Redesigning a nanobody against TerB

The target is the tellurite resistance protein TerB from Enhygromyxa salina: MAERDRILASLRVWVATAWADGTIADPERAALRRLIGYAQISEAEKAEAQTWLDSPINLEVGDLHELSLVRRQFIYRVAAALTRVDDNVDSAERALLDKLRAALDVDPGEAAEPDPE

The starting binder is a nanobody, numbered sequentially along its chain: QVQLVESGGGLVQAEGSLRLSCLVSGDLFGFYELGWYRQAPGKQREFVARIIAGRYIKYADSVRGRFTISKDNSKKTLYLQMGSLQPEDTAVYYCRLYNFDDYWGQGTQVTVSS

Predicted starting complex, target first:
Amino acid sequence: MAERDRILASLRVWVATAWADGTIADPERAALRRLIGYAQISEAEKAEAQTWLDSPINLEVGDLHELSLVRRQFIYRVAAALTRVDDNVDSAERALLDKLRAALDVDPGEAAEPDPE
Amino acid sequence: QVQLVESGGGLVQAEGSLRLSCLVSGDLFGFYELGWYRQAPGKQREFVARIIAGRYIKYADSVRGRFTISKDNSKKTLYLQMGSLQPEDTAVYYCRLYNFDDYWGQGTQVTVSS
């Protein structure tokens, strides 16, 4: 998997996580725009990813198991942080985070730290 | 292209305070994950504090309530305010930026004497 594909997959996961209850709150939307804007991908790819904020998208986890432990932990930490923007994590967001954690095969603890590979 | 330079370490008495700084060069300041880690002699490097997605803060349990992480976007600087320092806080402190590429600073030594 090419690096840009890994980055795009991660952004898509984070956007899908934010859509878990059918809406994206304004603080989550602002955070996602920043994450997309700083990604090391082309301007065309950034523009495509910005369109994902316009309507709900599904969580797709297919090739995420191929990523390093450090990257999988990072993807989860950002997803969890996004769901806490509103101070309340509803049941749909919790269910999606549980599905994501299982698909990423990462420790559910907030303090999970990457080890050297 | 991204460089992290820590400063502010030194020798301090127990119960004292220090503020560490991490100057971030390049375009990537403040995004994805910025954080502080530390490594005491003979121990594994451990997480201290992080800011995720530019806003969301997490602390290790051992430093919660004593340490405060913050940033100044205009100065491209990450800070760690360390209070109520104990000898167990003695370590090299590292700044980290993670944005799919993993960047670390050179470290700054903090020594807390009893």

All structures and outcomes described here are model predictions, and none comes from an experiment.

Round 1 makes the substitution F100→I in the binder's CDR3, and computed binding goes down sharply. F100 lies against the target's I7, S10, W14, R71 and F74, and its backbone hydrogen-bonds to R71. With isoleucine, the model cannot place the binder reliably. Both residues are hydrophobic, so this site probably needs the reach and flat face of the ring.

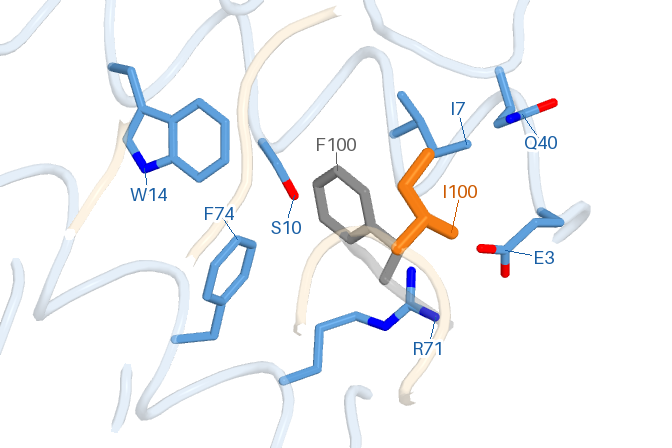
F100→I laid onto the earlier pose near the target's I7, W14 and F74, with the old side chain gray, the new one orange and target residues blue. Only one of the repeated predictions is pictured each time, with dashes for its possible hydrogen bonds; some don't hold up in repeat predictions, and the text doesn't count them.

Round 2 tries E33→G/N99→Q/F100→S, which is predicted to be severely damaging. In the starting design, E33 of CDR1 forms a salt bridge with the target's R77, while N99 only grazes the target's Q40. The variant gives up both that charge and the F100 ring, and has no dependable pose. Either loss could be responsible.

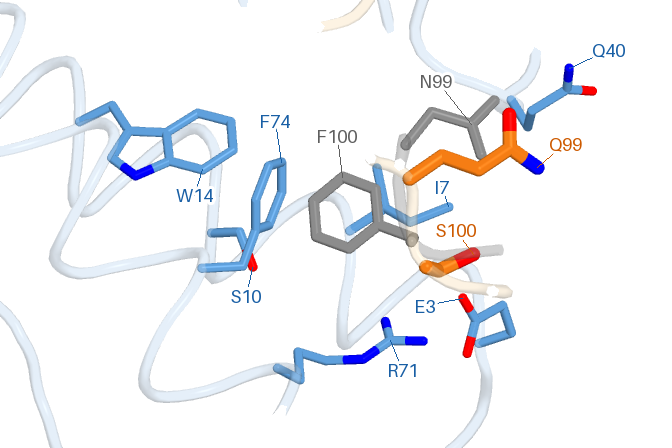
F100→S and N99→Q laid onto the earlier pose, with the target's W14, Q40, R71 and F74.

With L28→N/E33→N/R50→E in round 3, the modelled interaction gets much weaker. The binder's L28 has only glancing contact with the target, but R50 in CDR2 rests against the target's R77, despite their like charges, and pairs with its E113. An acid at 50 might seem a better neighbour for R77, yet it could repel E113, and N33 cannot keep the original salt bridge. No clear pose emerges to separate these effects.

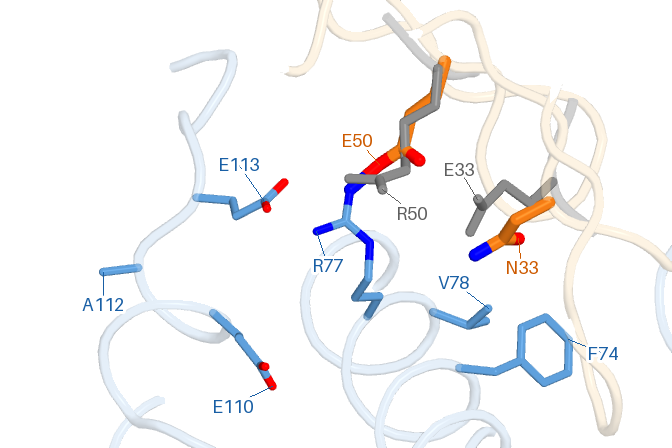
R50→E and E33→N, with the target's F74, R77 and E113.

Round 4 tests E33→I alone. Computed binding falls steeply, and again the binder has no settled position. Isoleucine offers nothing to the charge of the target's R77, which suggests that the salt bridge helps anchor the complex.

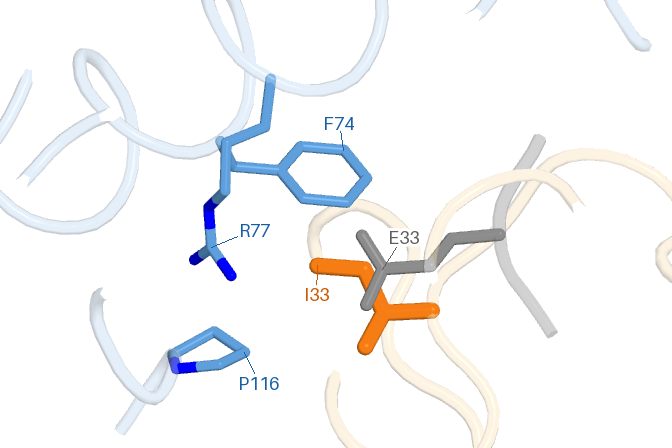
E33→I beside the target's F74, R77 and P116.

In round 5, I52→V/Y98→D/F100→Y is predicted to be highly damaging, and leaves no trustworthy pose. The binder's I52 normally covers the target's V78 and A81, and Y98 covers V70 and F74. These substitutions shorten the first side chain, replace the second with a charge and add a hydroxyl to the ring at 100. Each could disturb a nonpolar contact, so tyrosine at 100 cannot be blamed alone.

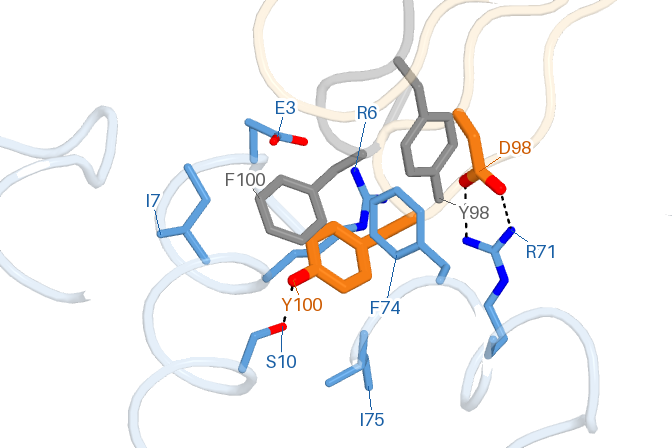
F100→Y and Y98→D, with the target's I7, S10, R71 and F74.

Round 6 introduces Y56→V in CDR2, and computed binding goes up. The tyrosine touches the target's A81 and V85, whereas valine keeps only A81. The pose shifts, and the binder's F100 no longer leans on the target's R71. Lost contacts do not explain a gain, though a smaller side chain may let the binder seat more comfortably. V56 is carried forward in the running best.

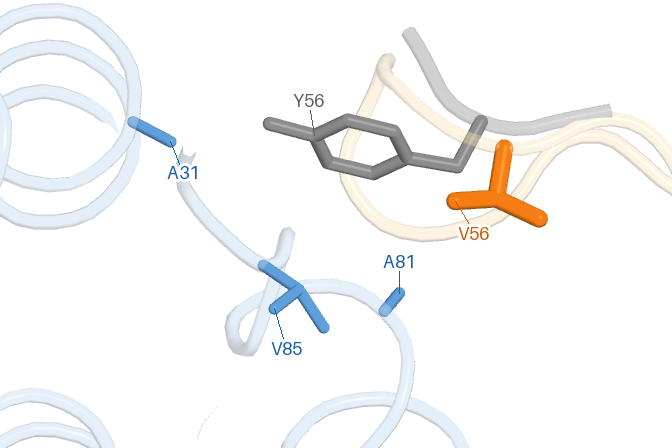
Y56→V near the target's A31, A81 and V85.

The modelled interaction gets weaker with round 7's F29→V/Y32→R/Y98→H. In CDR1, Y32 sits among the target's W14, L35 and F74 and hydrogen-bonds to the L35 backbone, while arginine merely brushes F74. V29 gives up the contact that F29 makes with the target's Y38. H98 does reach the target's V70 as well as F74, and the binder's F31 finds new contacts, but F100 loses F74. A charge facing the nonpolar patch at 32 is one plausible cause.

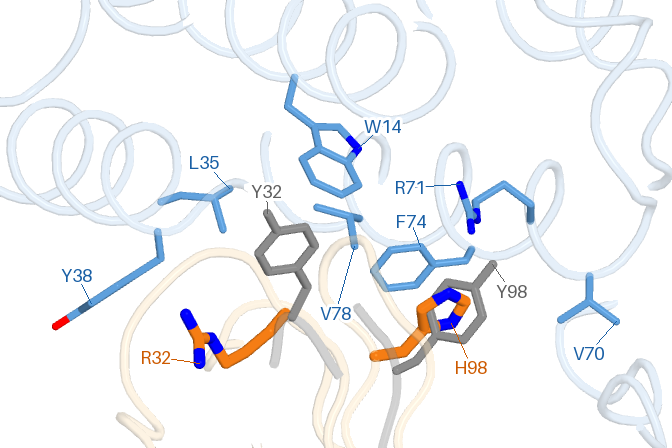
Y32→R and Y98→H, with the target's W14, L35, V70 and F74.

Round 8, K58→Q in CDR2, leaves computed binding about level. The lysine has no lasting contact with the target and glutamine only skims its R77, so little seems to be at stake. The binder's D27 picks up the target's Y38, but the running best stays as it is.

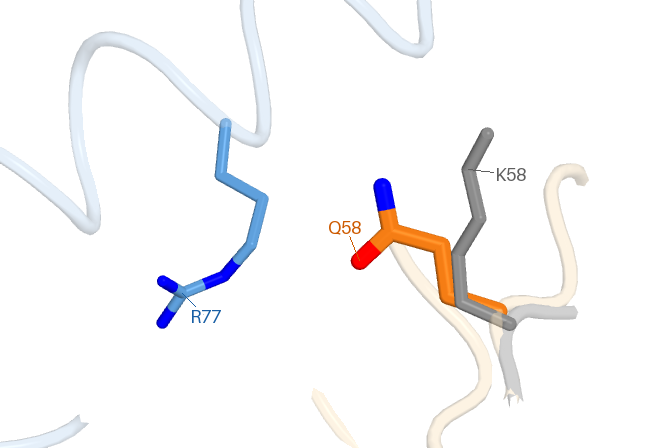
K58→Q and the target's R77.

Round 9 combines R50→D/R55→N/V56→L in CDR2, and computed binding goes down. D50 keeps none of the arginine's contacts with the target's R77 and E113. R55, which lies by the target's A31 and R84, gives way to an asparagine that hydrogen-bonds to R34. In the shifted pose, L56 meets the target's A31 instead of A81, the binder's I52 also leaves A81, and F100 trades F74 for R71. The loop appears to slip off its nonpolar footing, though no single substitution can be held responsible.

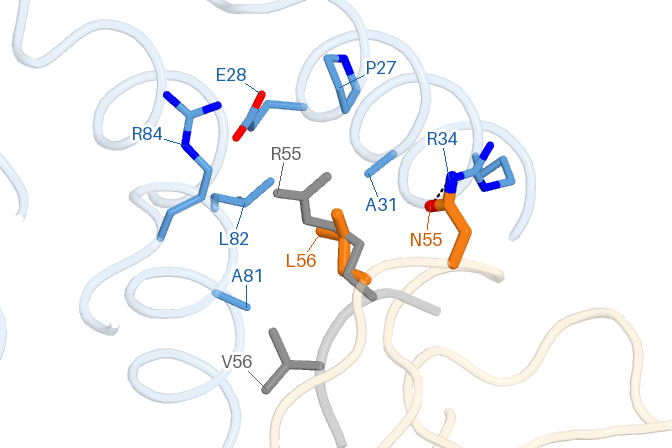
R55→N and V56→L, with the target's A31, R34, A81 and R84.

F29→I, in round 10, is predicted to be tolerated, with no real gain or loss. Isoleucine rests against the target's Y38 just as phenylalanine does, so this CDR1 contact seems to need no aromatic ring. The running best keeps F29.

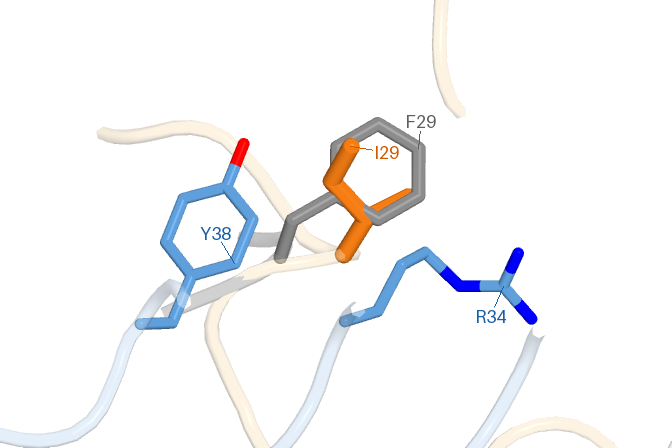
F29→I beside the target's R34 and Y38.

Round 11 makes Y98→F in CDR3, and the modelled interaction gets stronger. Tyrosine touches the target's F74, and phenylalanine touches V70 too. The binder's L28 and Y32 also gain contact with the target's Q40 and Y38, respectively. Removing the hydroxyl probably lets the ring settle better on a nonpolar surface. Reach alone is an unlikely explanation, since the starting pose also has Y98 on V70. F98 joins V56 in the running best.

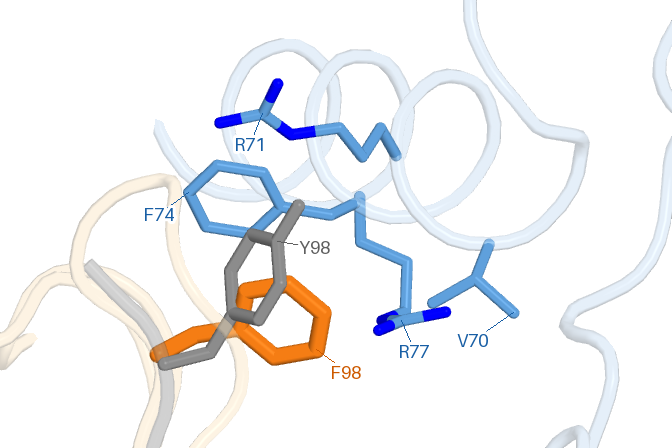
Y98→F, with the target's V70, R71, F74 and R77.

Round 12 applies K58→Q to this new background, and computed binding hardly moves. Here the lysine forms a salt bridge with the target's E110, and glutamine replaces it with hydrogen bonds to the backbone of A112 and E113. The pose shifts and the binder's L28 leaves the target's Q40. One polar contact may simply stand in for another. K58 is retained.

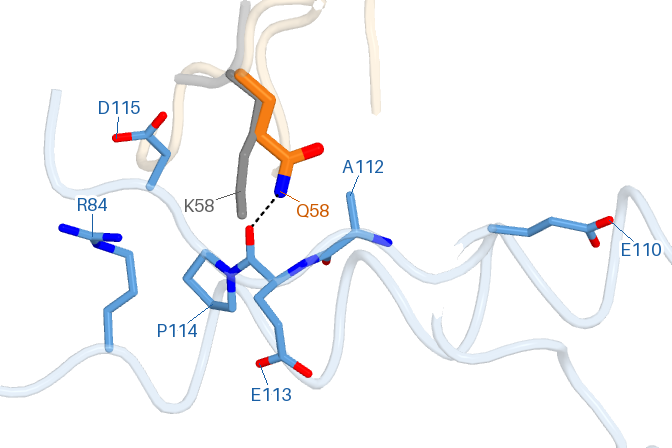
K58→Q near the target's E110, A112 and E113.

In round 13, F100→V makes the modelled interaction far weaker. Valine keeps the backbone hydrogen bond to the target's R71, but touches L35 in place of I7, S10, W14 and F74. As the pose shifts, the binder's Y32 loses the target's W14 and its hydrogen bond to L35, and new contacts from F29 do not compensate. As with isoleucine, a branched aliphatic side chain seems unable to fill the ring's place.

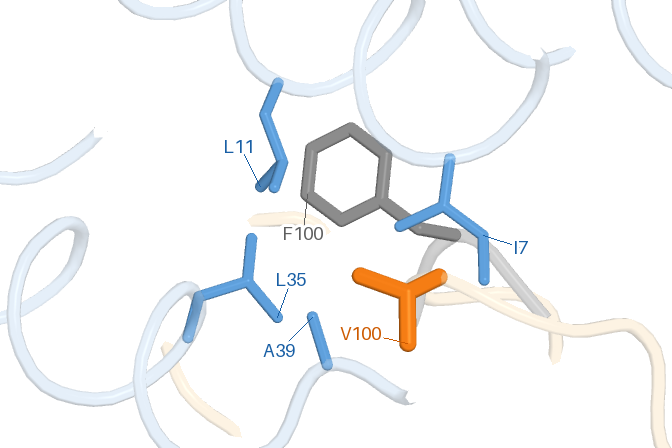
F100→V with the old binder laid onto the new pose, near the target's I7, L11, L35 and A39.

Round 14 brings F31→V/Y32→P/R96→K, which is predicted to be advantageous. Proline keeps the tyrosine's contacts with the target's W14, L35 and F74, while giving up Y38 and the hydrogen bonds to the backbone of L35 and A39. The binder's D27 and F29 now meet Y38, and F29 also reaches the target's R34. Position 31 remains marginal, and K96, like the arginine, sits near the target's positive R77. Proline may hold CDR1 in a favorable shape, but this round cannot apportion credit. All three substitutions enter the running best.

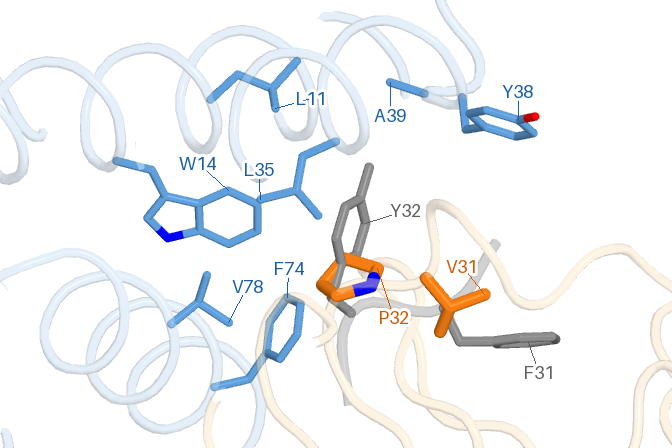
Y32→P and F31→V, with the target's W14, L35, Y38 and F74.

Computed binding drops heavily in round 15, with F29→D/P32→L/F98→E. D29 loses the target's R34 and barely reaches Y38, and E98 retains F74 but not V70 or R71. Leucine keeps the proline's contacts and adds the target's V78, while the binder's F100 slips away from S10 and F74. Swapping aromatic rings for acids probably costs packing, and losing proline may hurt as well.

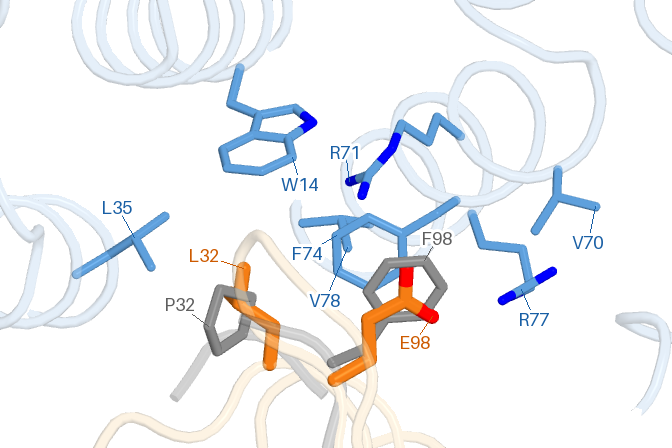
P32→L and F98→E, with the target's W14, L35, V70 and F74.

Round 16 reverses a charge with E33→K and is predicted to be very damaging. The glutamate lies against the target's F74 and pairs with R77, whereas the lysine variant cannot be placed with confidence. Lysine would add another positive charge where the binder's R50 and K96 already crowd R77. Together with E33→I, this points to a need for the acid.

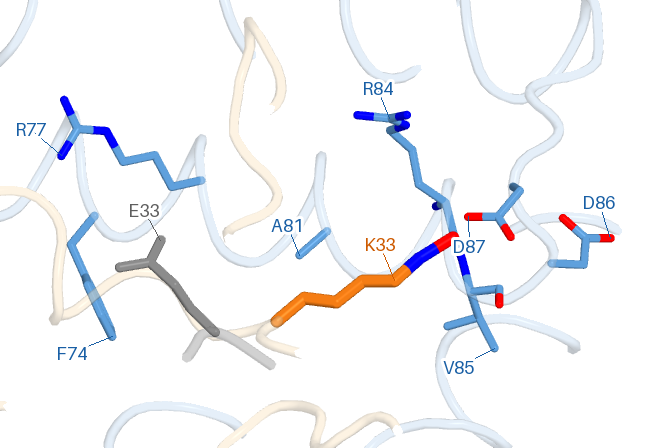
E33→K, with the target's F74, R77 and A81.

Round 17 puts G54→D into CDR2, and the modelled interaction gets much weaker. Glycine is only just in touch with the target's R34, and aspartate forms a salt bridge with it. Elsewhere, the binder's E33 loses the target's F74, F98 loses R71, and the backbone hydrogen bond from F100 moves from R6 to R71. The loop may depend on glycine's small size or backbone freedom more than it benefits from a charge pair.

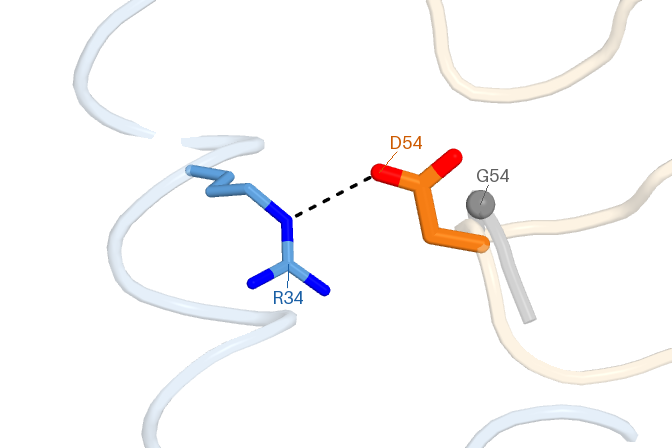
G54→D and the target's R34.

With P32→Y in round 18, computed binding goes down a long way. Tyrosine touches the same W14, L35 and F74 of the target and regains its hydrogen bonds to the backbone of L35 and A39. The binder's V31 gains L35 and Y38, but F29 loses R34 and Y38, and R55 loses its hydrogen bond to the target's A81 backbone. This isolates proline as the better residue alongside V31 and K96, perhaps because of how it positions the surrounding loop.

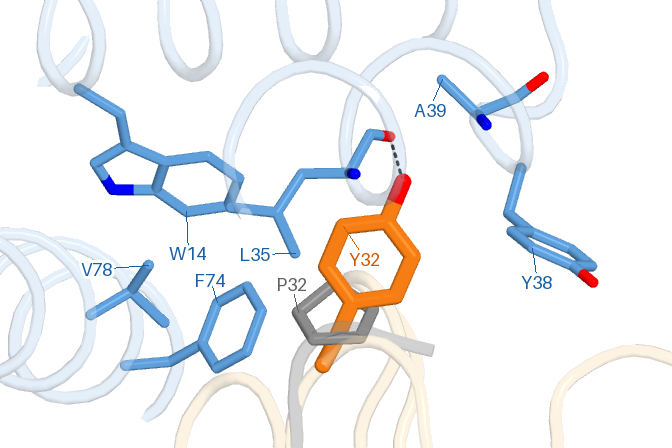
P32→Y, with the target's W14, L35, A39 and F74.

Round 19 tries D27→E in CDR1, and the modelled interaction is essentially unchanged. Either acid rests against the target's Y38, so the extra length seems to matter little. The binder's R55 exchanges its hydrogen bond to the target's A81 for contact with V85. D27 stays.

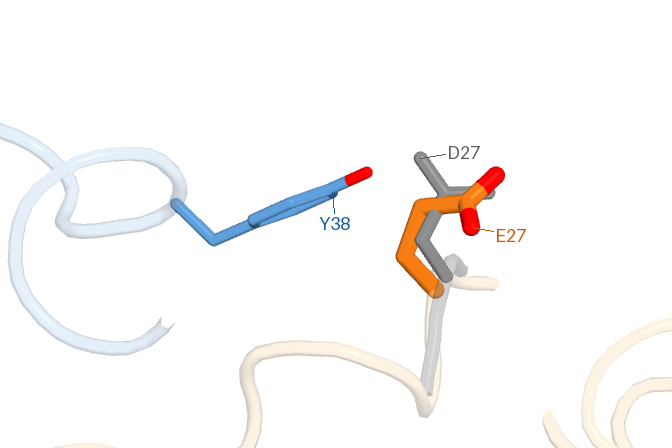
D27→E beside the target's Y38.

The best design overall is the one from round 14, carrying F31→V/Y32→P/Y56→V/R96→K/Y98→F. Its computed binding is far stronger than that of the start, and its interface is predicted with confidence.

Its sequence is: QVQLVESGGGLVQAEGSLRLSCLVSGDLFGVPELGWYRQAPGKQREFVARIIAGRVIKYADSVRGRFTISKDNSKKTLYLQMGSLQPEDTAVYYCKLFNFDDYWGQGTQVTVSS

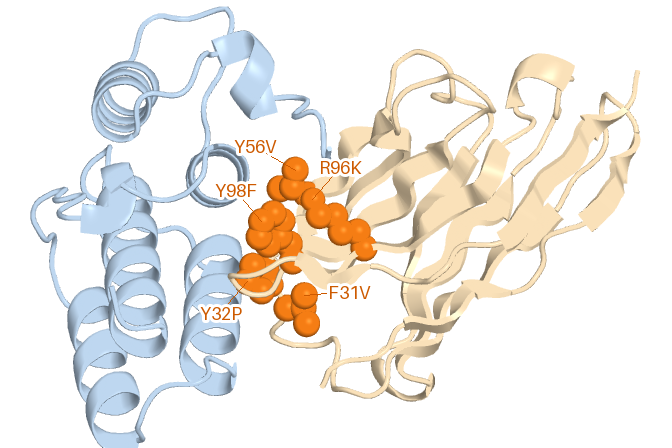
The whole final complex, with the target pale blue, the binder pale orange and side chains that differ from the start as orange spheres.

The predictions favor a binder that covers the nonpolar surface of TerB's helices with well-fitted side chains. Phenylalanine at binder position 100 lies against the target's I7, S10, L11, W14 and F74, and phenylalanine at 98 covers V70, R71 and F74. Proline at 32 meets W14, L35 and F74, while I52 and a compact valine at 56 sit by A81. At 29, facing the target's Y38, phenylalanine and isoleucine do equally well in the background tested.

Among polar contacts, the clearest predicted preference is for glutamate at binder position 33, opposite the target's R77. The final model also pairs the binder's R55 with the target's E28, and its D101 with R6 and R71, though neither is tested alone. Positions 27 and 58 accept the conservative polar changes tried.

The predictions argue against replacing the ring at 100 with a branched aliphatic residue, removing or reversing the charge at 33, and putting aspartate in place of glycine at 54. Designs with charges at 32 or 98, or an acid at 50, also fare worse, although always in combination with other changes. An added salt bridge or hydrogen bond is no guarantee of stronger computed binding, and is best judged by what happens to the rest of the interface.